# Tuning a minibinder against an archaeal YbhB/YbcL protein

A tryptophan is the landmark of this site, set on a strand near a short, lysine-rich helix and several loops. The target is an archaeal Raf kinase inhibitor-like protein of the YbhB/YbcL family, possibly a single domain of it, and the binder is a 71-residue helical miniprotein.

Target sequence: MVVRISSPQFEQGGHMPNKYGKLLENKSPPLKFQDVPPSSKSLVLAVDDPDSKKVSGKIWDHWIVWNIDPTVSKFPEDSVVDGQEGINDFKERGWGGPNPPDEAHEYRFILYAVDVELDIPKDSKKKDVYTAIEGHVIEKSELRAYFSPVS

Starting binder: QEENEDEDDEKEEARELYLELIKEKGPKKFAQLFANPPYGIDINLVDEIAEALEDPEERDEFIDALIEYIF

A model of the two together, with the target as the first chain:
Amino acid sequence: MVVRISSPQFEQGGHMPNKYGKLLENKSPPLKFQDVPPSSKSLVLAVDDPDSKKVSGKIWDHWIVWNIDPTVSKFPEDSVVDGQEGINDFKERGWGGPNPPDEAHEYRFILYAVDVELDIPKDSKKKDVYTAIEGHVIEKSELRAYFSPVS
Amino acid sequence: QEENEDEDDEKEEARELYLELIKEKGPKKFAQLFANPPYGIDINLVDEIAEALEDPEERDEFIDALIEYIF
């Protein structure tokens, strides 16, 4: 079995409800983690928007969480999550929701099962986390969903 | 040092992108585009920024500042 990530609020390839949007309620979405390899020491969650490259010039990082206990099976909606939240591209800690400026963007929710626990600063960003887990990823899985411009 | 070189390439690509977006969509639509989510433009300054973007020198200075904010 391969590690899996899903949400009770949207399906793979579906649309995220508006309540998760940056300029709306900005709630972190609920997530489920299944089939985590027994050898895992921690999980990493990264949420980003590669469609932002055509506007801002870069992939936009919305959420980075590391050192998630590998026995954790879910993040409840709008909750204080297990693990350490880092700094997103809005220069804020934790979830910063979608607000695509031009058209619907496809967001990636990427779950990594890793064989280490990280000892890195709490203000780390996705790039720092990715450097720290290089060579340590046991498995990964993606959940993809769209969010449309507001108005 | 290698990281700085990759970042400089990324910034230069972004500069070219921003210039093309301004040319293609016009200054006002460019400013509106970057005011959400925001990408570094205050929605309340869209008209003032759009006017500044029509002058090549002010445009280039603004693009430099925007890149430093985003990257």

Every structure and outcome here is computed, and none has been confirmed by experiment. Each variant is built on the best design so far, the incumbent, and compared with it. Replacements are always in the binder.

## 1. Phe71Tyr

The binder's last residue, Phe71, rests against the target's Gly57 and Lys58. Swapped into the starting design, tyrosine impairs predicted binding. It keeps the Lys58 contact and trades packing on Gly57 for a hydrogen bond to that residue's backbone. Perhaps the bond does not repay the cost of pulling polar groups out of water.

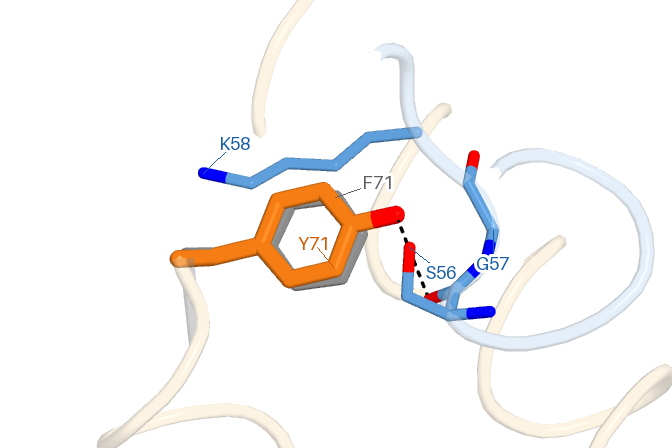
Phe71Tyr beside the target's Ser56, Gly57 and Lys58, with the old side chain gray, the new one orange and target residues blue. Dashes in these pictures mark polar contacts in a single prediction; the text counts only contacts that most of the models share.

## 2. Pro37Ser

Pro37, in the binder's second helix, touches the target's Phe90, Asn99 and Pro101. With serine there, modelled binding drops. Ser37 retains only Pro101, although the binder's Pro38 picks up the target's Trp60. A hydroxyl is probably a poor match for these largely nonpolar neighbors.

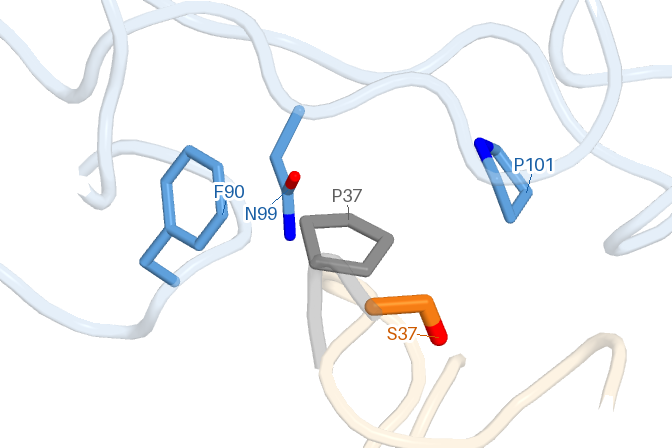
Pro37Ser with the target's Phe90, Asn99 and Pro101.

## 3. Ile43Pro and Asn44Asp

Neither of these binder loop residues has a lasting contact with the target. The pair of replacements is predicted to be about neutral and is not kept. The new residues also stay off the interface, which likely explains the indifference. Elsewhere, the binder's Asn36 and Pro37 settle against the target's Leu23, and Pro37 exchanges Asn99 for Lys22.

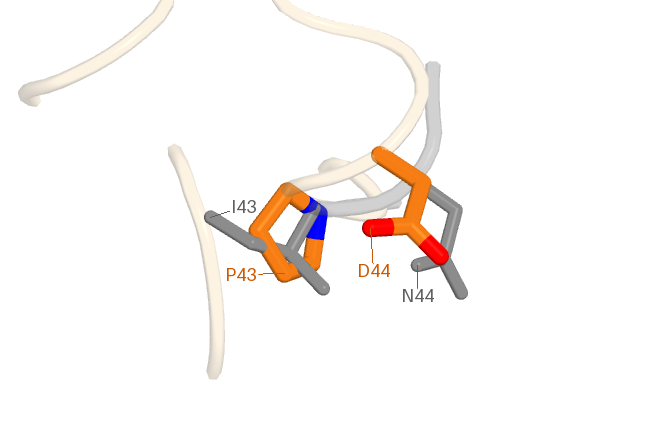
Ile43Pro and Asn44Asp, with no target residue near enough to draw.

## 4. Asn36Asp and Phe71Lys

Asn36, in the second helix, only grazes the target's Leu23, Asn99 and Pro101, while Phe71 lies on Gly57 and Lys58. Together, the replacements severely impair predicted binding, and no reliable complex emerges. Putting a lysine beside the target's Lys58 could be repulsive, but the aspartate may also be responsible.

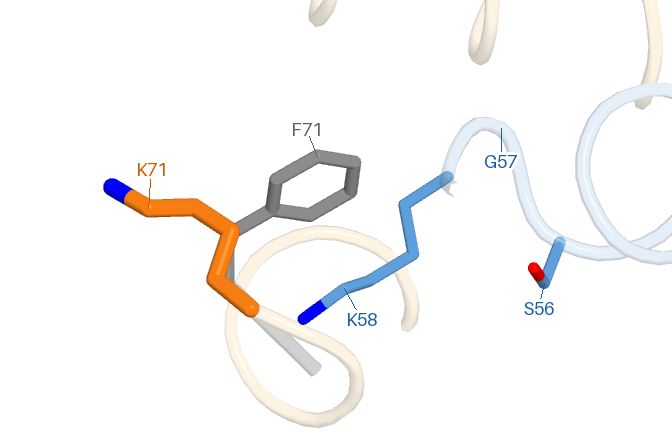
Phe71Lys with the target's Ser56, Gly57 and Lys58.

## 5. Glu3Tyr

Glu3, in the binder's acidic N-terminal tail, just brushes the target's Lys127. Try tyrosine, and computed binding falls. Tyr3 finds no steady partner. The binder's Pro37 shifts from the target's Asn99 to Leu23, and Pro38 takes up Asn99. Lost attraction to Lys127 is a possible cause, though so faint a contact is thin evidence.

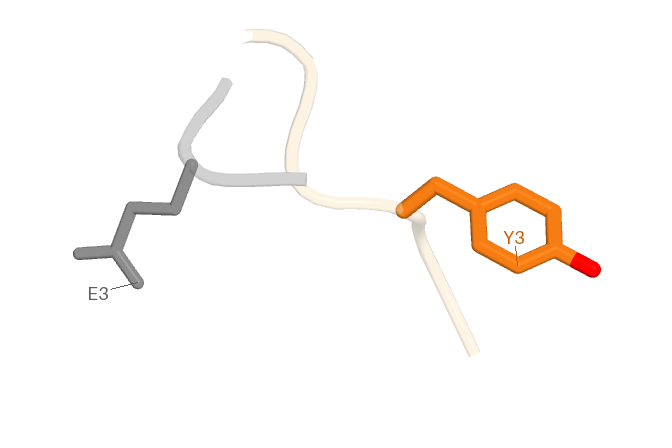
Glu3Tyr, with the old binder laid onto the new pose and no target residue in drawing range.

## 6. Leu21Ile and Leu33Met

Leu21, in the first helix, contacts the target's Val55, and Leu33, in the second, contacts Pro101 and Asp102. Applied together, the replacements are predicted to benefit binding, and this variant becomes the incumbent.

Ile21 only skims Lys54 and Val55. Met33 leaves Asp102 and spans Val55 and Pro101. A flexible, unbranched side chain may fit well between those nonpolar residues, but neither replacement is tested alone, so neither can claim the gain.

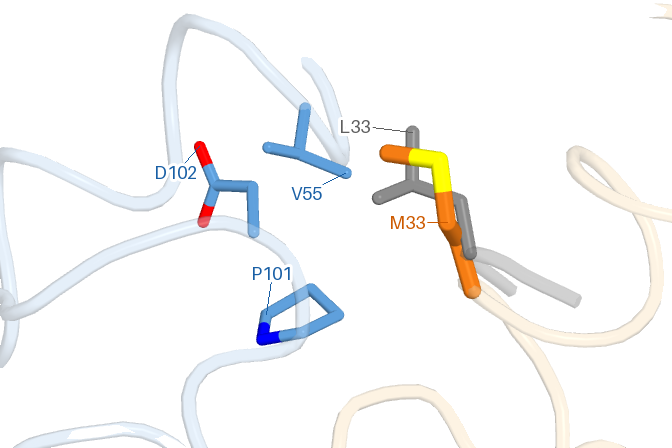
Leu33Met with the target's Val55, Pro101 and Asp102.

## 7. Glu3Trp

In the new incumbent, Glu3 forms a salt bridge with the target's Lys127. Substituting tryptophan weakens predicted binding. The bridge disappears and the ring makes no stable contact. Since tyrosine also loses ground here, the tail seems better served by negative charge than by aromatic surface.

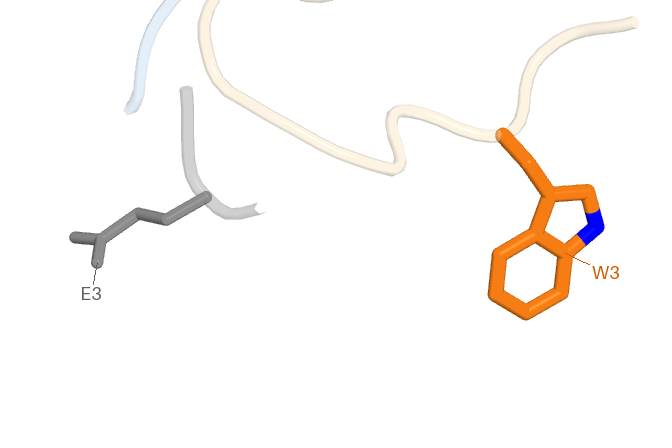
Glu3Trp, with the old binder laid onto the new pose and no target residue close enough to show.

## 8. Pro37Leu and Tyr69Phe

Pro37 now sits against the target's Lys22, Leu23 and Phe90, with a backbone hydrogen bond to Asn99. Tyr69, in the fourth helix, leans on the target's Lys91 and bonds to it through the backbone. With both replaced, modelled binding drops sharply.

Phe69 preserves both Lys91 interactions. Leu37 gives up all of proline's partners for Trp60, and the binder's Tyr39 loses Pro101. That makes leucine's bulk the likelier culprit, although the pairing prevents a firm verdict.

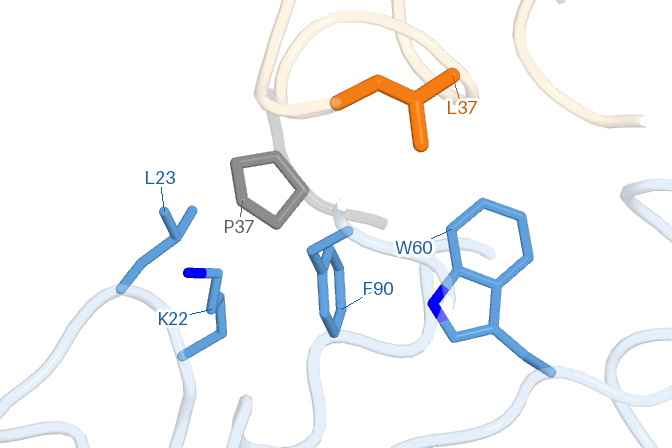
Pro37Leu with the target's Lys22, Leu23, Trp60 and Phe90.

## 9. Phe34Leu and Asn36Met

Phe34, in the second helix, covers the target's Val55 and Ser56, whereas Asn36 hardly reaches Leu23. This combination is predicted to be highly detrimental, and it leaves the binder's placement uncertain. Leucine may be too small to stand in for the ring against the target helix, but the methionine's share is unknown.

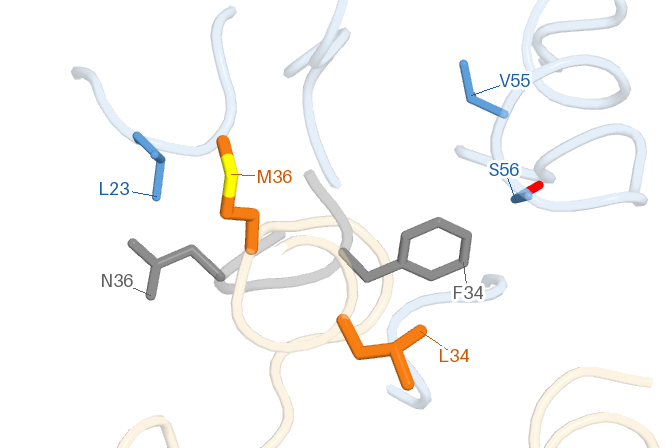
Phe34Leu and Asn36Met with the target's Leu23, Val55 and Ser56.

## 10. Leu17Phe

Leu17, in the first helix, nestles against the target's Lys54 and Val55. Swapped into the incumbent, phenylalanine greatly impairs predicted binding, with no dependable docking to inspect. Both side chains are hydrophobic, so the problem is probably shape: a broad, rigid ring may not fit where leucine does.

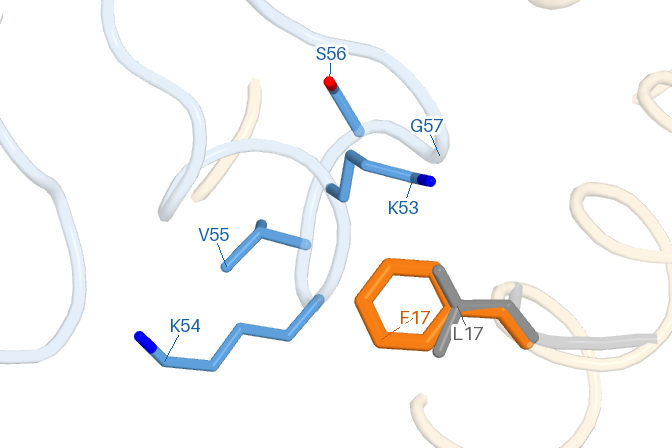
Leu17Phe, laid onto the earlier design's pose, beside the target's Lys54, Val55 and Ser56.

## 11. Pro37Ala

Pro37 still contacts the target's Lys22, Leu23 and Phe90 and bonds to Asn99 through the backbone. Try alanine, and modelled binding rises. This variant takes over as the incumbent, carrying Ile21 and Met33 with it.

Ala37 touches just Pro101, but its neighbors take on more: Asn36 makes a backbone hydrogen bond to the target's Asn99, and Pro38 meets Lys22. A methyl group may let this stretch settle without serine's polarity or leucine's bulk, though serine was tested on an earlier background.

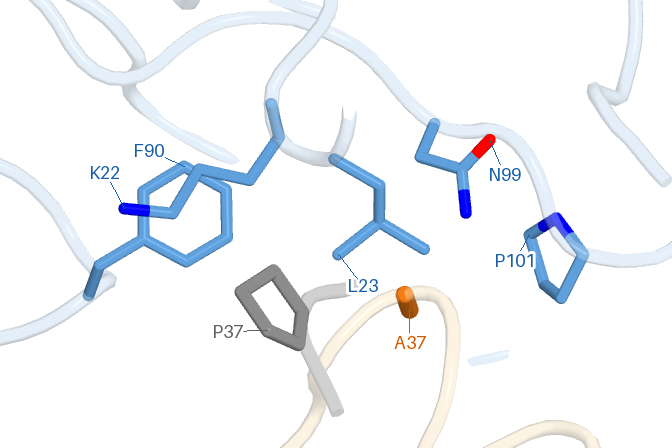
Pro37Ala with the target's Lys22, Leu23, Phe90, Asn99 and Pro101.

## 12. Tyr18His

Tyr18, in the first helix, lies against the target's Ser56 and hydrogen-bonds to its backbone. Histidine is predicted to be very damaging here, and the complex can no longer be modelled with confidence. It can form hydrogen bonds too, but it is shorter and probably cannot reproduce tyrosine's reach and packing.

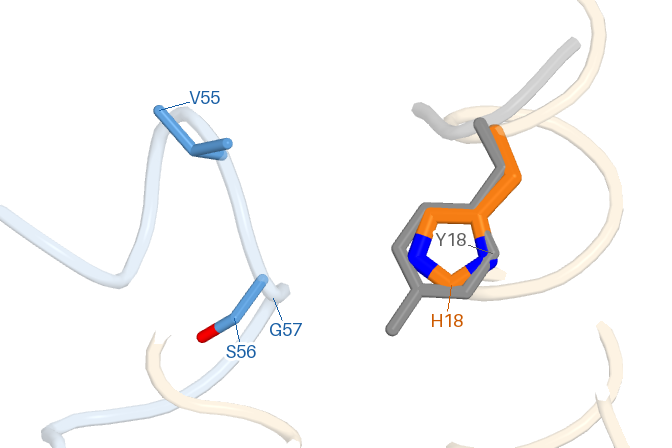
Tyr18His, laid onto the earlier design's pose, beside the target's Val55, Ser56 and Gly57.

## 13. Leu17Tyr

Leu17 retains its contacts with the target's Lys54 and Val55. Putting tyrosine in its place cuts predicted binding steeply and yields no trustworthy arrangement of the two proteins. The result echoes phenylalanine, suggesting that an aromatic ring fits badly here with or without a hydroxyl.

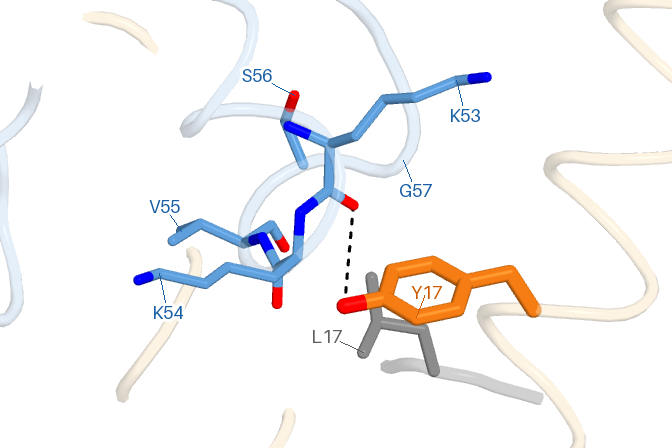
Leu17Tyr with the target's Lys54, Val55 and Ser56.

## 14. Ala37Glu

Ala37 rests on the target's Pro101. With glutamate instead, computed binding plunges. Glu37 gains a salt bridge to the target's Lys22 but also comes close to the like-charged Glu92. The binder loses packing too: Ile21 on Val55, Met33 on Pro101 and Pro38 on Lys22. Repulsion and a disturbed fit apparently outweigh the new ion pair.

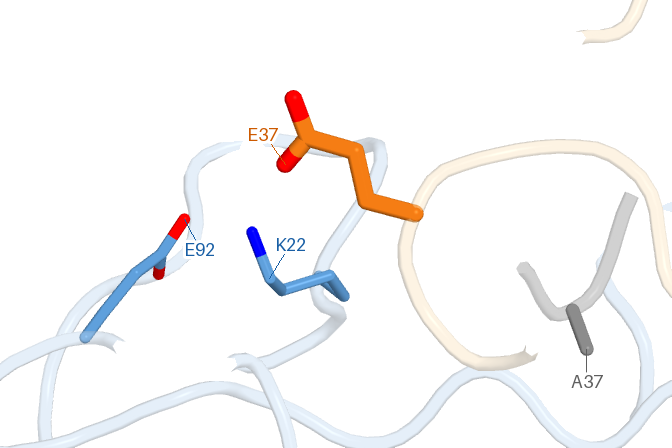
Ala37Glu with the target's Lys22 and Glu92, the old binder laid onto the new pose.

## 15. Tyr39Glu and Phe71Ile

Tyr39, in the loop after the second helix, hydrogen-bonds to the target's Ser52 and touches Val55, Ser56, Trp60 and Pro101. Phe71 lies on Gly57 and Lys58. Replacing both is predicted to be strongly detrimental, and no credible binding mode remains. A charge in Tyr39's largely nonpolar niche is the obvious suspect, but isoleucine could contribute.

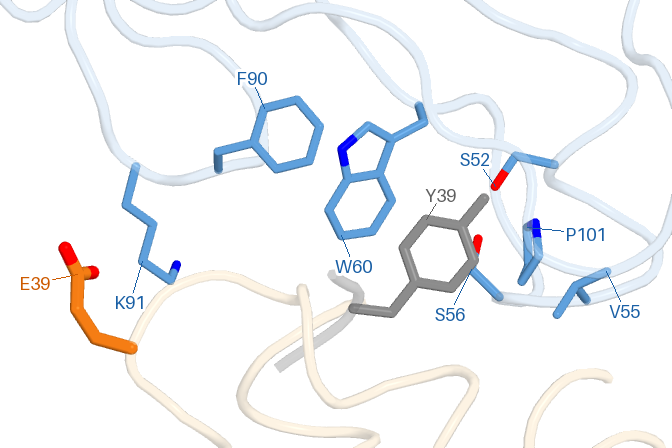
Tyr39Glu, laid onto the earlier design's pose, among the target's Ser52, Val55, Ser56, Trp60 and Pro101.

## 16. Tyr18Thr and Met33Ile

Tyr18 supplies its bond and packing at the target's Ser56, while Met33 touches Pro101. Introduced together, these replacements badly impair predicted binding and leave the docking unresolved. Threonine, like histidine, is probably too short to do tyrosine's job. The effect of branching at position 33 cannot be separated out.

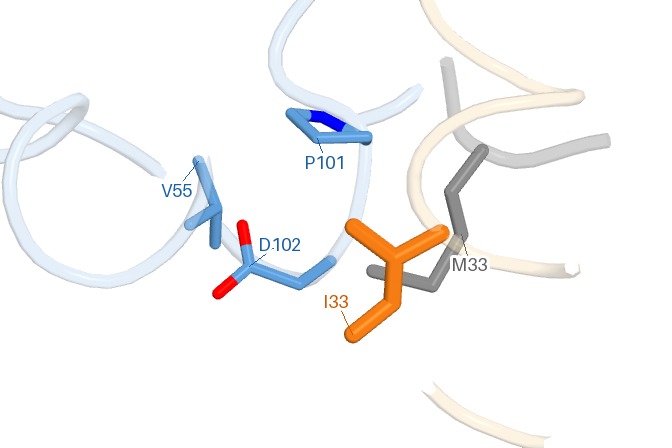
Met33Ile with the target's Val55, Pro101 and Asp102.

## 17. Ala37Leu and Phe71Trp

Ala37 contacts the target's Pro101, and Phe71 contacts Gly57 and Lys58. Try the larger pair, and modelled binding falls a long way.

Trp71 keeps phenylalanine's partners, while Leu37 again turns to the target's Trp60. The binder's Met33 gains Val55, but Ile21 and Tyr39 both lose it, and Tyr39 loses its bond to Ser52. As in variant 8, leucine may be displacing Tyr39, though once more it is not the only change.

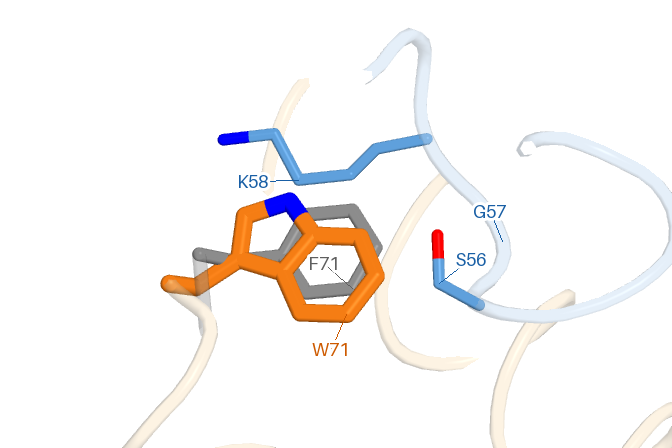
Phe71Trp with the target's Ser56, Gly57 and Lys58.

## 18. Leu17Asp

Leu17 sits against the target's Lys54 and Val55. Aspartate is predicted to be deeply unfavorable, with no well-defined complex. An acid might seem a natural partner for Lys54, but leucine probably uses the hydrocarbon part of that lysine along with Val55, and a short, charged side chain cannot replace such packing.

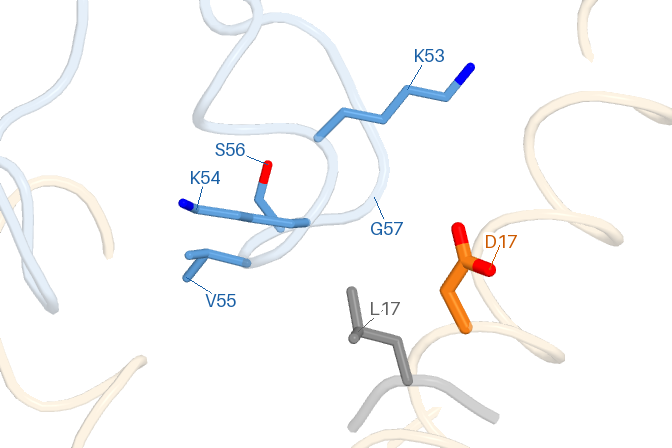
Leu17Asp with the target's Lys53, Lys54 and Val55.

## What this target wants from a binder

The best design is variant 11, combining Leu21Ile, Leu33Met and Pro37Ala. Its interface is confidently modelled, and its predicted binding is far better than that of the starting design.

Final binder: QEENEDEDDEKEEARELYLEIIKEKGPKKFAQMFANAPYGIDINLVDEIAEALEDPEERDEFIDALIEYIF

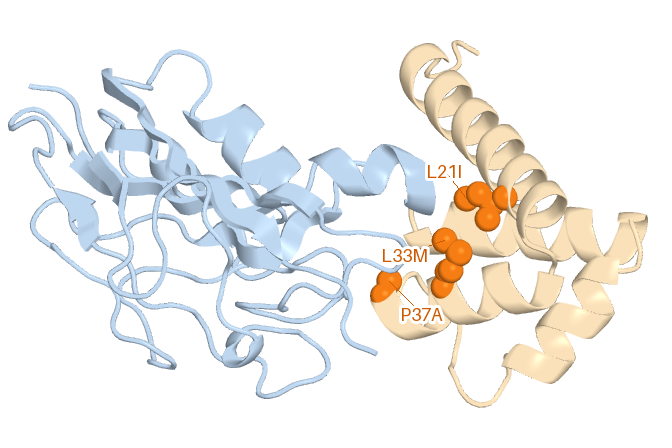
The final complex, with the target pale blue, the binder pale orange and the side chains that differ from the start as orange spheres.

The predictions favor a closely fitted nonpolar surface around the target's Val55 and Ser56, supplied by the binder's Leu17, Ile21 and Phe34. Position 17 prefers leucine to either aromatic tried or to aspartate. Two binder tyrosines add hydrogen bonds to the packing: Tyr18 to the backbone of Ser56, and Tyr39 to Ser52 while also reaching Trp60 and Pro101. Both look worth preserving, although Tyr39, like Phe34, is only changed alongside another residue.

At the target's Pro101, the predictions favor a small, nonpolar alanine at binder position 37, together with Met33, whose benefit is known only in combination with Ile21. This arrangement leaves the binder's Asn36 bonded through the backbone to Asn99, and Pro38 against Lys22 and Phe90.

At the binder's C-terminus, Tyr69 holds the target's Lys91, Ile70 meets Lys58 and Trp60, and Phe71 covers Gly57 and Lys58. No variant that replaces Phe71 matches its incumbent. At the other end, position 3 does better with glutamate than with an aromatic, plausibly because of the target's Lys127.

The predictions argue against bulk or polarity at position 37, shorter side chains at 18, and giving up nonpolar packing for an acid just because a target lysine is near. Variants 1 and 14 each add a polar interaction and still lose predicted binding, so judge any new bond by what it displaces.